# A nanobody against a Herbiconiux DivIVA domain-containing protein

The target was a DivIVA domain-containing protein from Herbiconiux, with this sequence: MKSQDVQEKTFVGTKWREGYEIDQVDSLLARVQQTLVAYEEGRAASGGIVTADEVVRSRFDQTKFRAGYDQDQVDDFLDEVAVALREREAR

The starting nanobody, numbered sequentially along its chain, was: QVQLQESGGGLVQAGGSLRLSCVASGRTEELGAMVWFRQAPGKERKFVAAIAGTYLNYAESVKGRFTISRDNAKNTVHLQMNSLKPEDTAVYYCHSFRSRREDDYWGKGTQVTVSS

Co-folded model of the target and the binder:
């Protein structure tokens, strides 16, 4: 997984069902992107800005009757992110 | 409440192949990513390979030799290990987690021994 993959990632929006708060998800993914950039540039020898465990344990406020991100799509992508970060941390 | 069971380990000569399986049982809808780790005697557990949805990732030391795959109908993940080397000797552990879940799951491990 490259930092650009995180930057380009999009999620289906929600309104009439529960989603995740968009700003909270975007904030985590910005930190993930910065962490991956640091690895790609060889700067994050001690684990970078965010760890795989922090990604897995992150929590987001739920939305209903307002714009949010699809929860399953966010959770699925964060599983991929966590796998990518664990591989980097094991190097 | 998930249980993971590895199988397929054993003794094999260098250059040989093994196919590991990890079968999940219980509330398998709680599973997201499936990961293989290995641990040689006196060493830390090391990442081997993972599958999350369609995303595949491999440790550099096993790329081109190992292939991870998932059979969702059987709740099973496989690790096809080809061109085995003595340095692949370890206990192989299956691990599973899901983002936003506190519980993660570990199997008991299966021994792989590669003789020269």
């Amino acid at each position: 997984m490259k930092s650009q993959d995180v930057q380009e990632k999009t999620f289906v929006g929600t309104k009439w069902r529960e989603g995740y708060e968009i700003d909270q998800v975007d904030s985590l993914l910005a930190r993930v992107q910065q962490t991956l950039v640091a690895y790609e540039e060889g700067r994050a020898a001690s684990g970078g800005i965010v760890t795989a465990d922090e990604v897995v344990r992150s929590r987001f406020d739920q939305t209903k009757f307002r714009a949010g991100y699809d929860q399953d799509q966010v959770d699925d992508f964060l599983d991929e992110v966590a796998v990518a970060l664990r591989e980097r941390e094991a190097r | 409440q998930v249980q993971l069971q590895e199988s397929g380990g054993g003794l094999v000569q260098a250059g040989g192949s093994l196919r590991l399986s990890c079968v999940a049982s219980g509330r398998t809808e709680e599973l997201g990513a499936m990961v293989w780790f290995r641990q040689a005697p006196g060493k830390e557990r090391k990442f081997v390979a993972a599958i999350a949805g369609t995303y595949l990732n491999y440790a550099e030391s096993v790329k081109g030799r190992f292939t991870i795959s998932r059979d969702n109908a059987k709740n099973t993940v496989h690790l096809q290990m080809n061109s085995l080397k003595p340095e692949d000797t370890a206990v192989y552990y299956c691990h599973s987690f899901r983002s936003r879940r506190e519980d993660d799951y570990w199997g008991k491990g299966t021994q792989v021994t590669v003789s020269s």

The structures and binding effects described here, however plausible, were computed and not measured.

Step 1. Mutating the nanobody's CDR3 residue Phe97 to His reduced predicted binding. Phenylalanine had rested against the target's Val56, Ala82, Val83 and Arg86, whereas histidine reached only the first two. Nearby, the binder's His95 lost its hydrogen bond to the target's Arg86, and its Arg100 lost a backbone hydrogen bond to Val56. A smaller, more polar ring seemed a poor match for this largely hydrophobic patch, and Phe97 was kept.

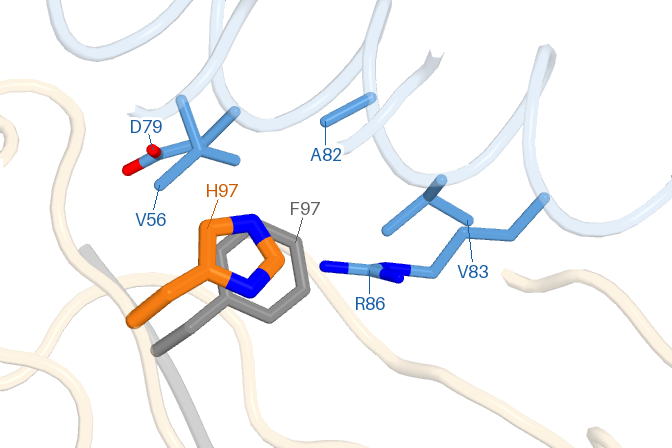
Phe97 to His beside the target's Val56, Ala82, Val83 and Arg86, with the old side chain in gray, the new one in orange and target residues in blue. Dashes in these pictures mark polar contacts in a single prediction; the text follows the consensus of the predictions, so the two can differ.

Step 2. Arg100 to Gly, also in CDR3, improved predicted binding. Arginine had touched the target's Tyr20, Arg59 and Phe60, hydrogen-bonded to the Ser58 backbone and formed a salt bridge with Asp75. Glycine retained only the backbone hydrogen bond to Val56, while the binder's Ser99 gained contact with Asp75. The contacts alone did not explain the improvement, though glycine may have eased crowding or suited the shape of the loop. This design became the current lead.

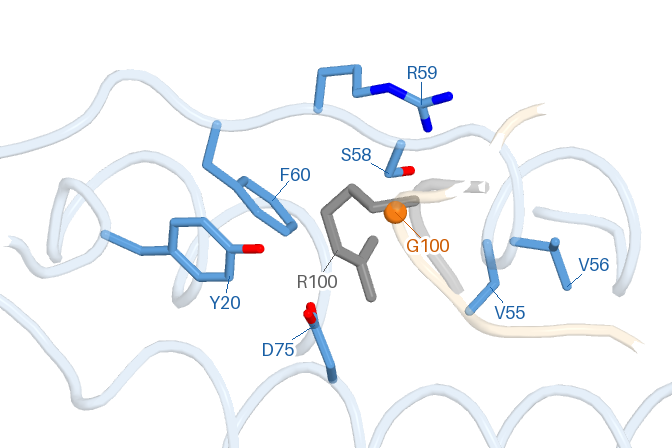
Arg100 to Gly near the target's Tyr20, Val56, Ser58, Arg59, Phe60 and Asp75.

Step 3. Two CDR3 mutations, Phe97 to Trp and Ser99 to His, together improved predicted binding. Tryptophan held the contacts with the target's Val56, Ala82 and Arg86, reached Val83 as well, and hydrogen-bonded to Asp79. Histidine gave up two of serine's hydrogen bonds to Asp79 but kept the one from its own backbone. It also bonded to the target's Ser58 and Asp75 and extended its packing to Val56 and Phe60, although the binder's Gly100 lost its bond to Val56. Both rings combined broad surface with hydrogen bonding; neither could be credited separately, and both were carried forward.

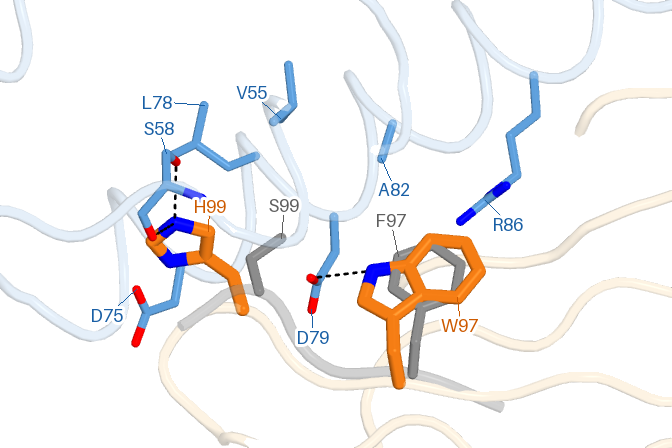
Phe97 to Trp and Ser99 to His, with the target's Ser58, Asp75, Leu78, Asp79, Ala82 and Arg86.

Step 4. With Leu31 to Ile in CDR1, predicted binding was essentially unchanged. Neither side chain made lasting contact with the target, so exchanging one hydrophobic isomer for another had little to act on. The current lead kept its leucine.

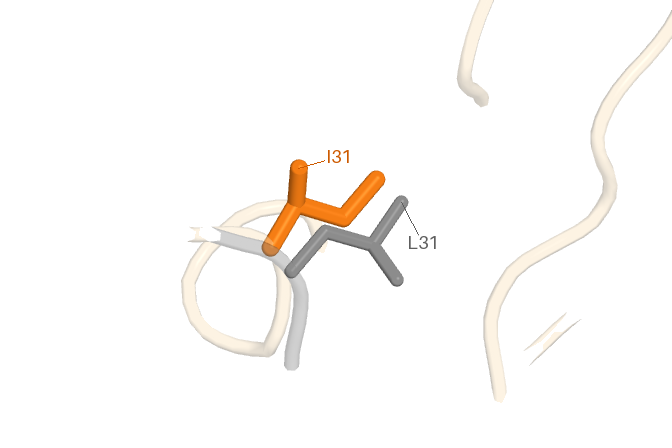
Leu31 to Ile, with no target residue near enough to be drawn.

Step 5. The CDR2 pair Ala52 to Tyr and Tyr58 to Val left predicted binding about the same. At position 52, packing shifted from the target's Asp79 and Glu80 to Glu80 and Val83, and position 58 lost a faint contact with Glu87. The framework residues Phe37 and Lys46 gained contacts toward the target's C-terminus, but the binder's Tyr55 let go of Met1 and Glu80. Gains and losses apparently balanced, and neither mutation was retained.

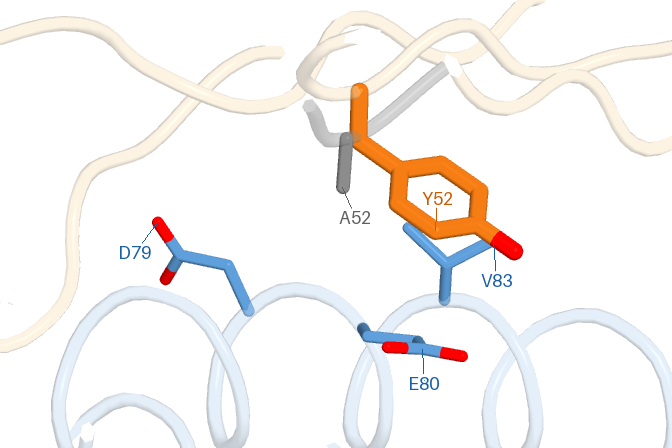
Ala52 to Tyr beside the target's Asp79, Glu80 and Val83.

Step 6. Predicted binding was also largely unchanged by Tyr55 to Asn with Asn57 to Val, both in CDR2. Tyrosine had spanned the target's Met1, Glu80, Val83 and Ala84 and bonded to the Met1 backbone; asparagine contacted only Glu80, bonding to its backbone. Valine kept position 57 against Glu87 and added the target's Val83, which the binder's Ala52 also reached. That hydrophobic packing may have offset the missing ring, but the pair was not adopted.

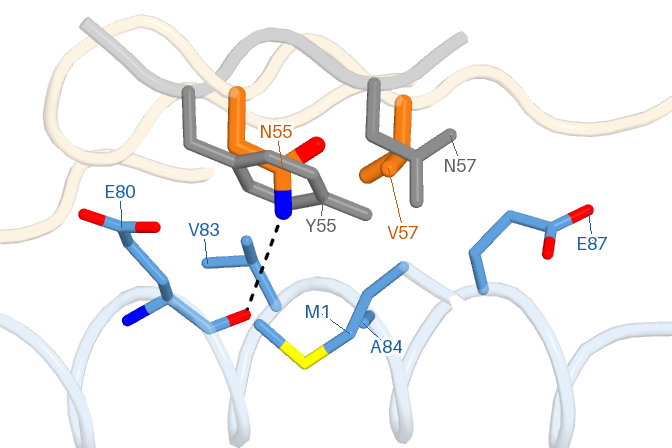
Tyr55 to Asn and Asn57 to Val, with the target's Met1, Glu80, Val83, Ala84 and Glu87.

Step 7. Ala50 to Trp, in CDR2, sharply reduced predicted binding. Alanine had touched only the target's Val83, and tryptophan added Ala82 and Arg86, a surface already covered by the binder's Trp97. Meanwhile Trp97 lost its hydrogen bond to the target's Asp79, Tyr55 its bond to Met1, and Phe47 its packing on Glu87. The large ring probably displaced well-placed neighbors, and a new bond from the binder's Arg98 to the Asp72 backbone did not compensate. Alanine stayed.

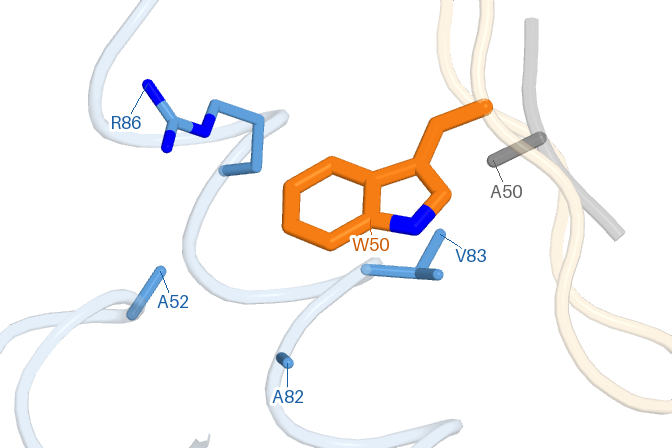
Ala50 to Trp against the target's Ala82, Val83 and Arg86.

Step 8. When Arg98 to Val was combined with His99 to Tyr in CDR3, predicted binding was greatly reduced. The complex could not be placed reliably, so no new contacts could be read. In the current lead, Arg98 had formed salt bridges with the target's Asp76 and Asp79, and His99 had hydrogen-bonded to Ser58, Asp75 and Asp79. Disturbing adjacent anchors on this acidic helix may have been too costly, though this step could not divide the blame. Both mutations were dropped.

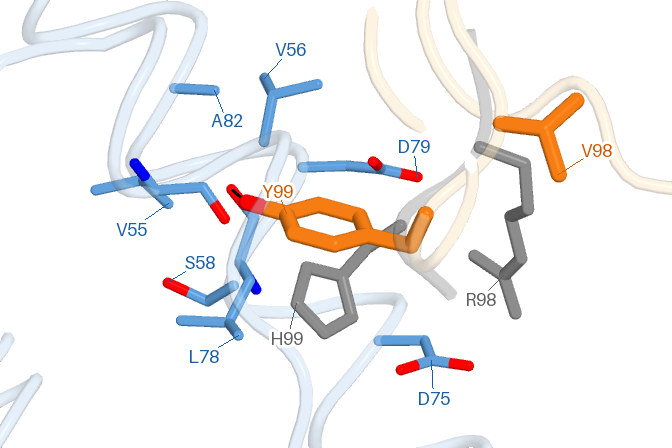
Arg98 to Val and His99 to Tyr near the target's Val56, Ser58, Asp75, Leu78 and Asp79.

Step 9. Gly53 to Arg, in CDR2, improved predicted binding. Where glycine had made no persistent contact, arginine lay against the target's Asp76 and formed a salt bridge with it. The binder's Phe37 gained contact with the target's Arg86 and Ala90, and Lys46 bonded to the Arg91 backbone, while Tyr55 lost Ala84. Those framework contacts had also appeared in step 5 without net benefit, so the positive charge facing the acidic helix was the likelier cause. The Arg53 design became the current lead.

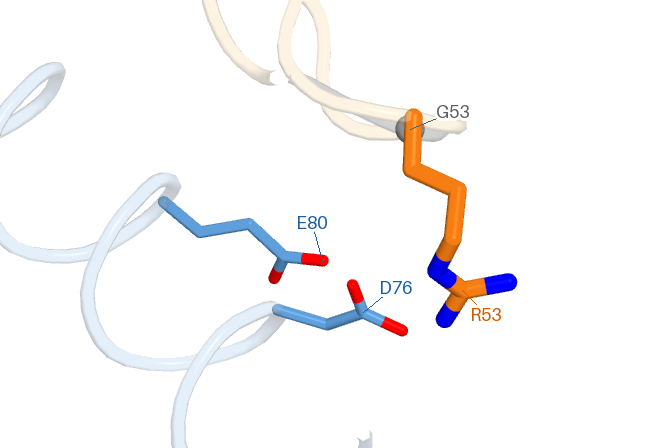
Gly53 to Arg beside the target's Asp76 and Glu80.

Step 10. On its own, Arg98 to Val reduced predicted binding. The salt bridges to the target's Asp76 and Asp79 and the packing on Asp75 gave way to a glancing contact with Val56. The binder's His99 also lost Phe60 and its backbone bond to Asp79, and its Asp104 came near the like-charged Asp53 of the target. New backbone bonds from Gly100 did not make up the difference. A short hydrophobic side chain seemed unable to replace a long cation among these aspartates, and Arg98 remained.

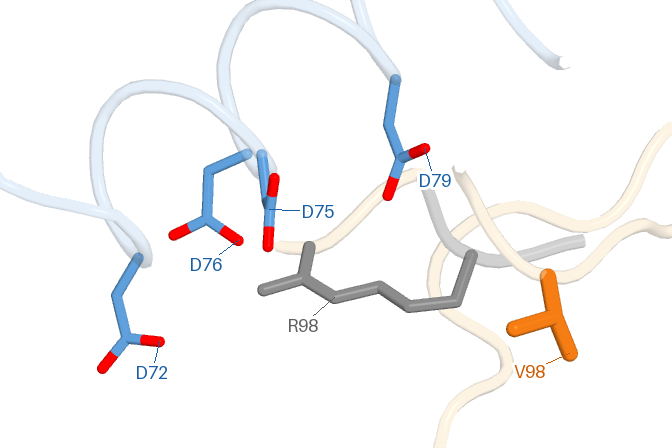
Arg98 to Val among the target's Asp72, Asp75, Asp76 and Asp79.

Step 11. Predicted binding was reduced by Gly100 to Val in CDR3. Glycine had only grazed the target's Arg59, and valine made a backbone hydrogen bond to it. However, the binder's Phe47 lost contact with the target's Arg86, and Asp104 again approached the target's Asp53. Taken with step 2, this suggested that the loop sat best without a side chain here, and glycine was retained.

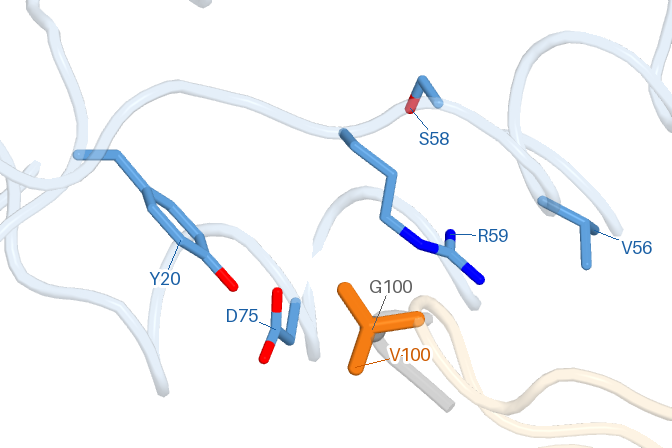
Gly100 to Val near the target's Tyr20, Val56, Ser58, Arg59 and Asp75.

Step 12. Tyr55 to His, in CDR2, markedly reduced predicted binding. Histidine still touched the target's Met1 and Glu80, and both it and the binder's Thr54 formed hydrogen bonds to Glu80. Lost were the packing on Val83, the bond to the Met1 backbone, and the framework contacts of Phe37 with Ala90 and Lys46 with Arg91. The binder's Lys63 also neared the like-charged Arg91. Exposed polar bonds may have been a poor trade for packing; in step 6, Val57 had perhaps cushioned a similar loss. Tyrosine was kept.

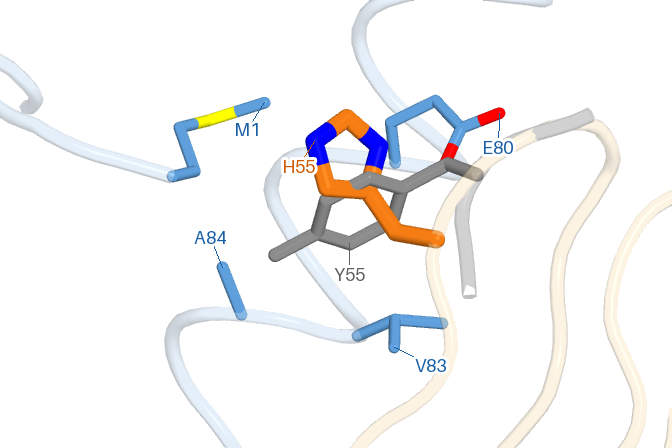
Tyr55 to His with the target's Met1, Glu80, Val83 and Ala84.

Step 13. Pairing Ala33 to Ser in CDR1 with Arg98 to Leu in CDR3 left predicted binding much reduced. No dependable arrangement of the complex emerged. Alanine had only brushed the target's Asp79 and Val83, whereas leucine could not reproduce arginine's salt bridges to Asp76 and Asp79. The missing charge was a plausible cause in light of step 10, but a contribution from serine could not be excluded. Neither mutation was kept.

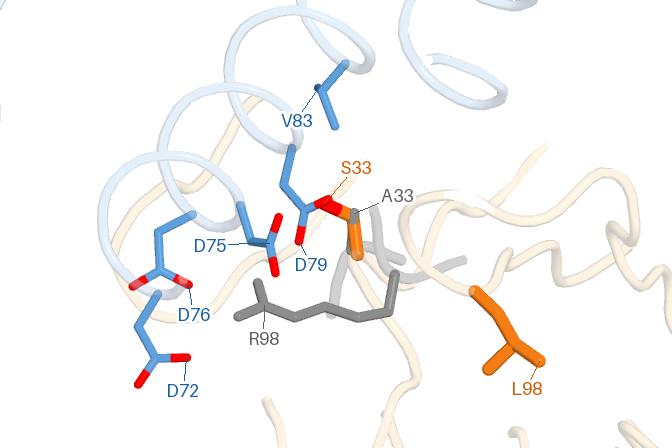
Ala33 to Ser and Arg98 to Leu near the target's Asp75, Asp76, Asp79 and Val83.

Step 14. Ala52 to Tyr, this time alone, reduced predicted binding. Tyrosine preserved alanine's contacts with the target's Asp79 and Glu80 and added packing and a hydrogen bond at Asp76, while the binder's Phe47 lost Arg86. These changes did not clearly explain the result. The ring may have crowded Arg53, which also engaged Asp76 and had been absent when Tyr52 was tolerated alongside Val58 in step 5. The current lead retained alanine.

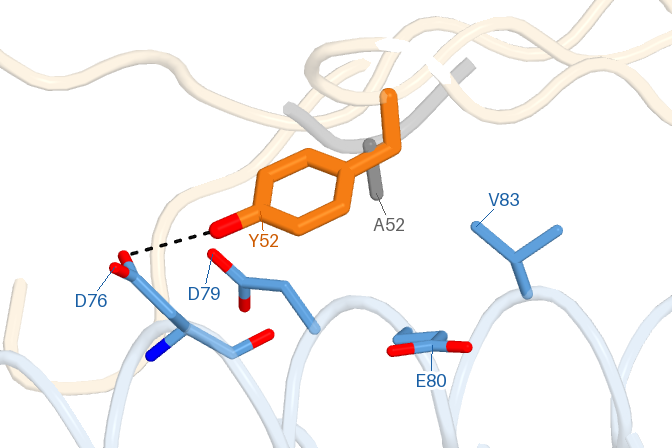
Ala52 to Tyr beside the target's Asp76, Asp79, Glu80 and Val83.

Step 15. Gly32 to Arg together with Ala33 to Leu, in CDR1, reduced predicted binding severely. The binder's position on the target became too uncertain to assign contacts. Both original residues had lightly touched the target's Asp79, and Ala33 had also skimmed Val83. There may have been too little room for one or both larger side chains, even with arginine's favorable charge. The pair was discarded.

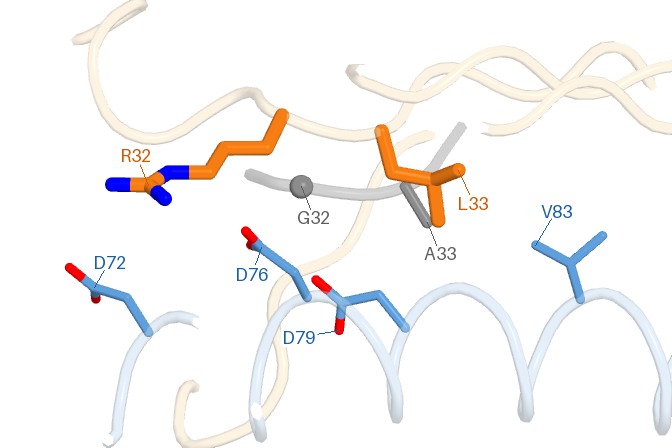
Gly32 to Arg and Ala33 to Leu near the target's Asp72, Asp76, Asp79 and Val83.

Step 16. After His99 to Tyr alone, predicted binding was practically unchanged. Tyrosine kept the packing on the target's Val56, Phe60, Asp75 and Leu78, along with the bond to the Ser58 backbone and its own backbone bond to Asp79. It traded hydrogen bonds to the Ser58 and Asp75 side chains for packing on Tyr20 and Ser58. Either ring appeared to suit the site, which pointed toward Val98 in step 8, although that lead had lacked Arg53. Histidine stayed.

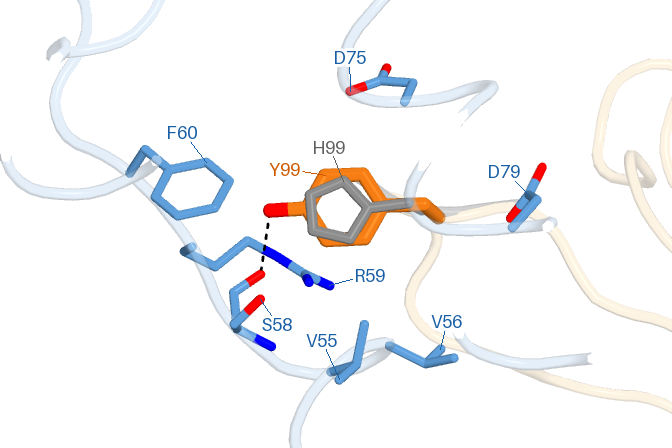
His99 to Tyr among the target's Val56, Ser58, Phe60, Asp75 and Asp79.

Step 17. The CDR3 mutations His99 to Val and Gly100 to Tyr strongly reduced predicted binding. Valine kept the backbone bond to the target's Asp79 but lost Phe60 and the hydrogen bonds to Ser58 and Asp75. Tyrosine lay along the target's Tyr20, Ser58, Arg59 and Phe60 and made a backbone bond with Val56, while the binder's Arg101 lost its bond to Arg59. Moving the ring one position along thus seemed no substitute for filling the site at 99, though the two effects were not separable. Both were rejected.

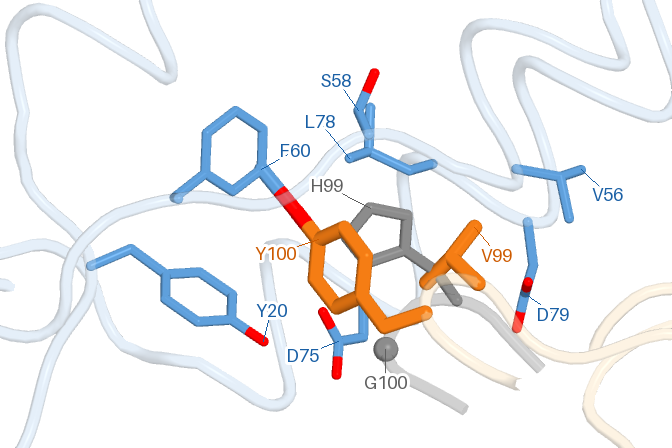
His99 to Val and Gly100 to Tyr, with the target's Tyr20, Ser58, Phe60, Asp75 and Asp79.

Step 18. Asp104 to Ser, in CDR3, left predicted binding effectively unchanged. Aspartate had made only marginal contact with the target's Arg86, and serine made no consistent contact at all. This peripheral charge apparently contributed little, and the mutation was not taken up.

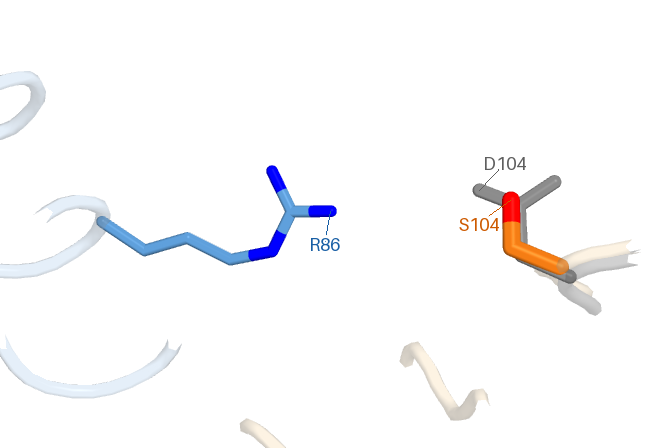
Asp104 to Ser near the target's Arg86.

The best design overall was the lead from step 9, carrying Gly53 to Arg, Phe97 to Trp, Ser99 to His and Arg100 to Gly. Its interface was modelled with confidence, and its predicted binding was greatly improved over the start.

Its sequence was: QVQLQESGGGLVQAGGSLRLSCVASGRTEELGAMVWFRQAPGKERKFVAAIARTYLNYAESVKGRFTISRDNAKNTVHLQMNSLKPEDTAVYYCHSWRHGREDDYWGKGTQVTVSS

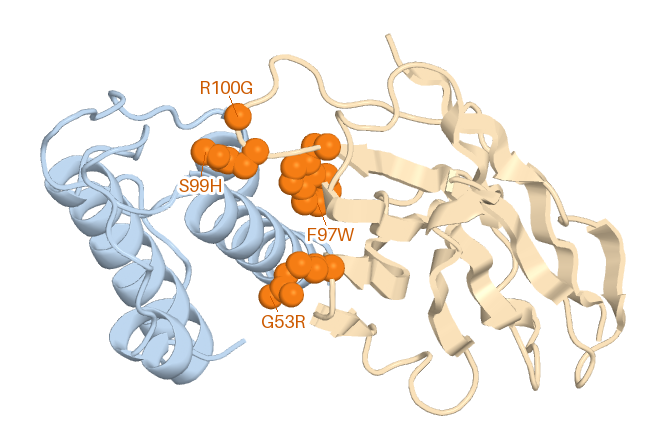
The whole final complex, with the target in pale blue, the binder in pale orange and side chains that differ from the start as orange spheres.

The predictions favored a binder that met the target's acidic helix with positive charge and the adjoining hydrophobic surface with rings. Arginines at binder positions 53 and 98 engaged the target's Asp76, with Arg98 also reaching Asp79. Position 97 suited a large aromatic side chain over Val56, Ala82, Val83 and Arg86, and position 99 a hydrogen-bonding ring, His or Tyr, between Ser58, Phe60, Asp75 and Leu78. The binder's Tyr55 covered the target's Met1, Glu80 and Val83, while its framework residues Phe37, Lys46 and Phe47 extended the interface to the target's C-terminus.

Around these anchors, the predictions favored small residues: glycine at binder position 100, alanine at 50 and 52 and, less certainly, the original glycine and alanine at 32 and 33. They disfavored removing the charge at 98, shrinking the ring at 55 or 97 to histidine, and adding bulk that gained local contacts at the expense of established ones.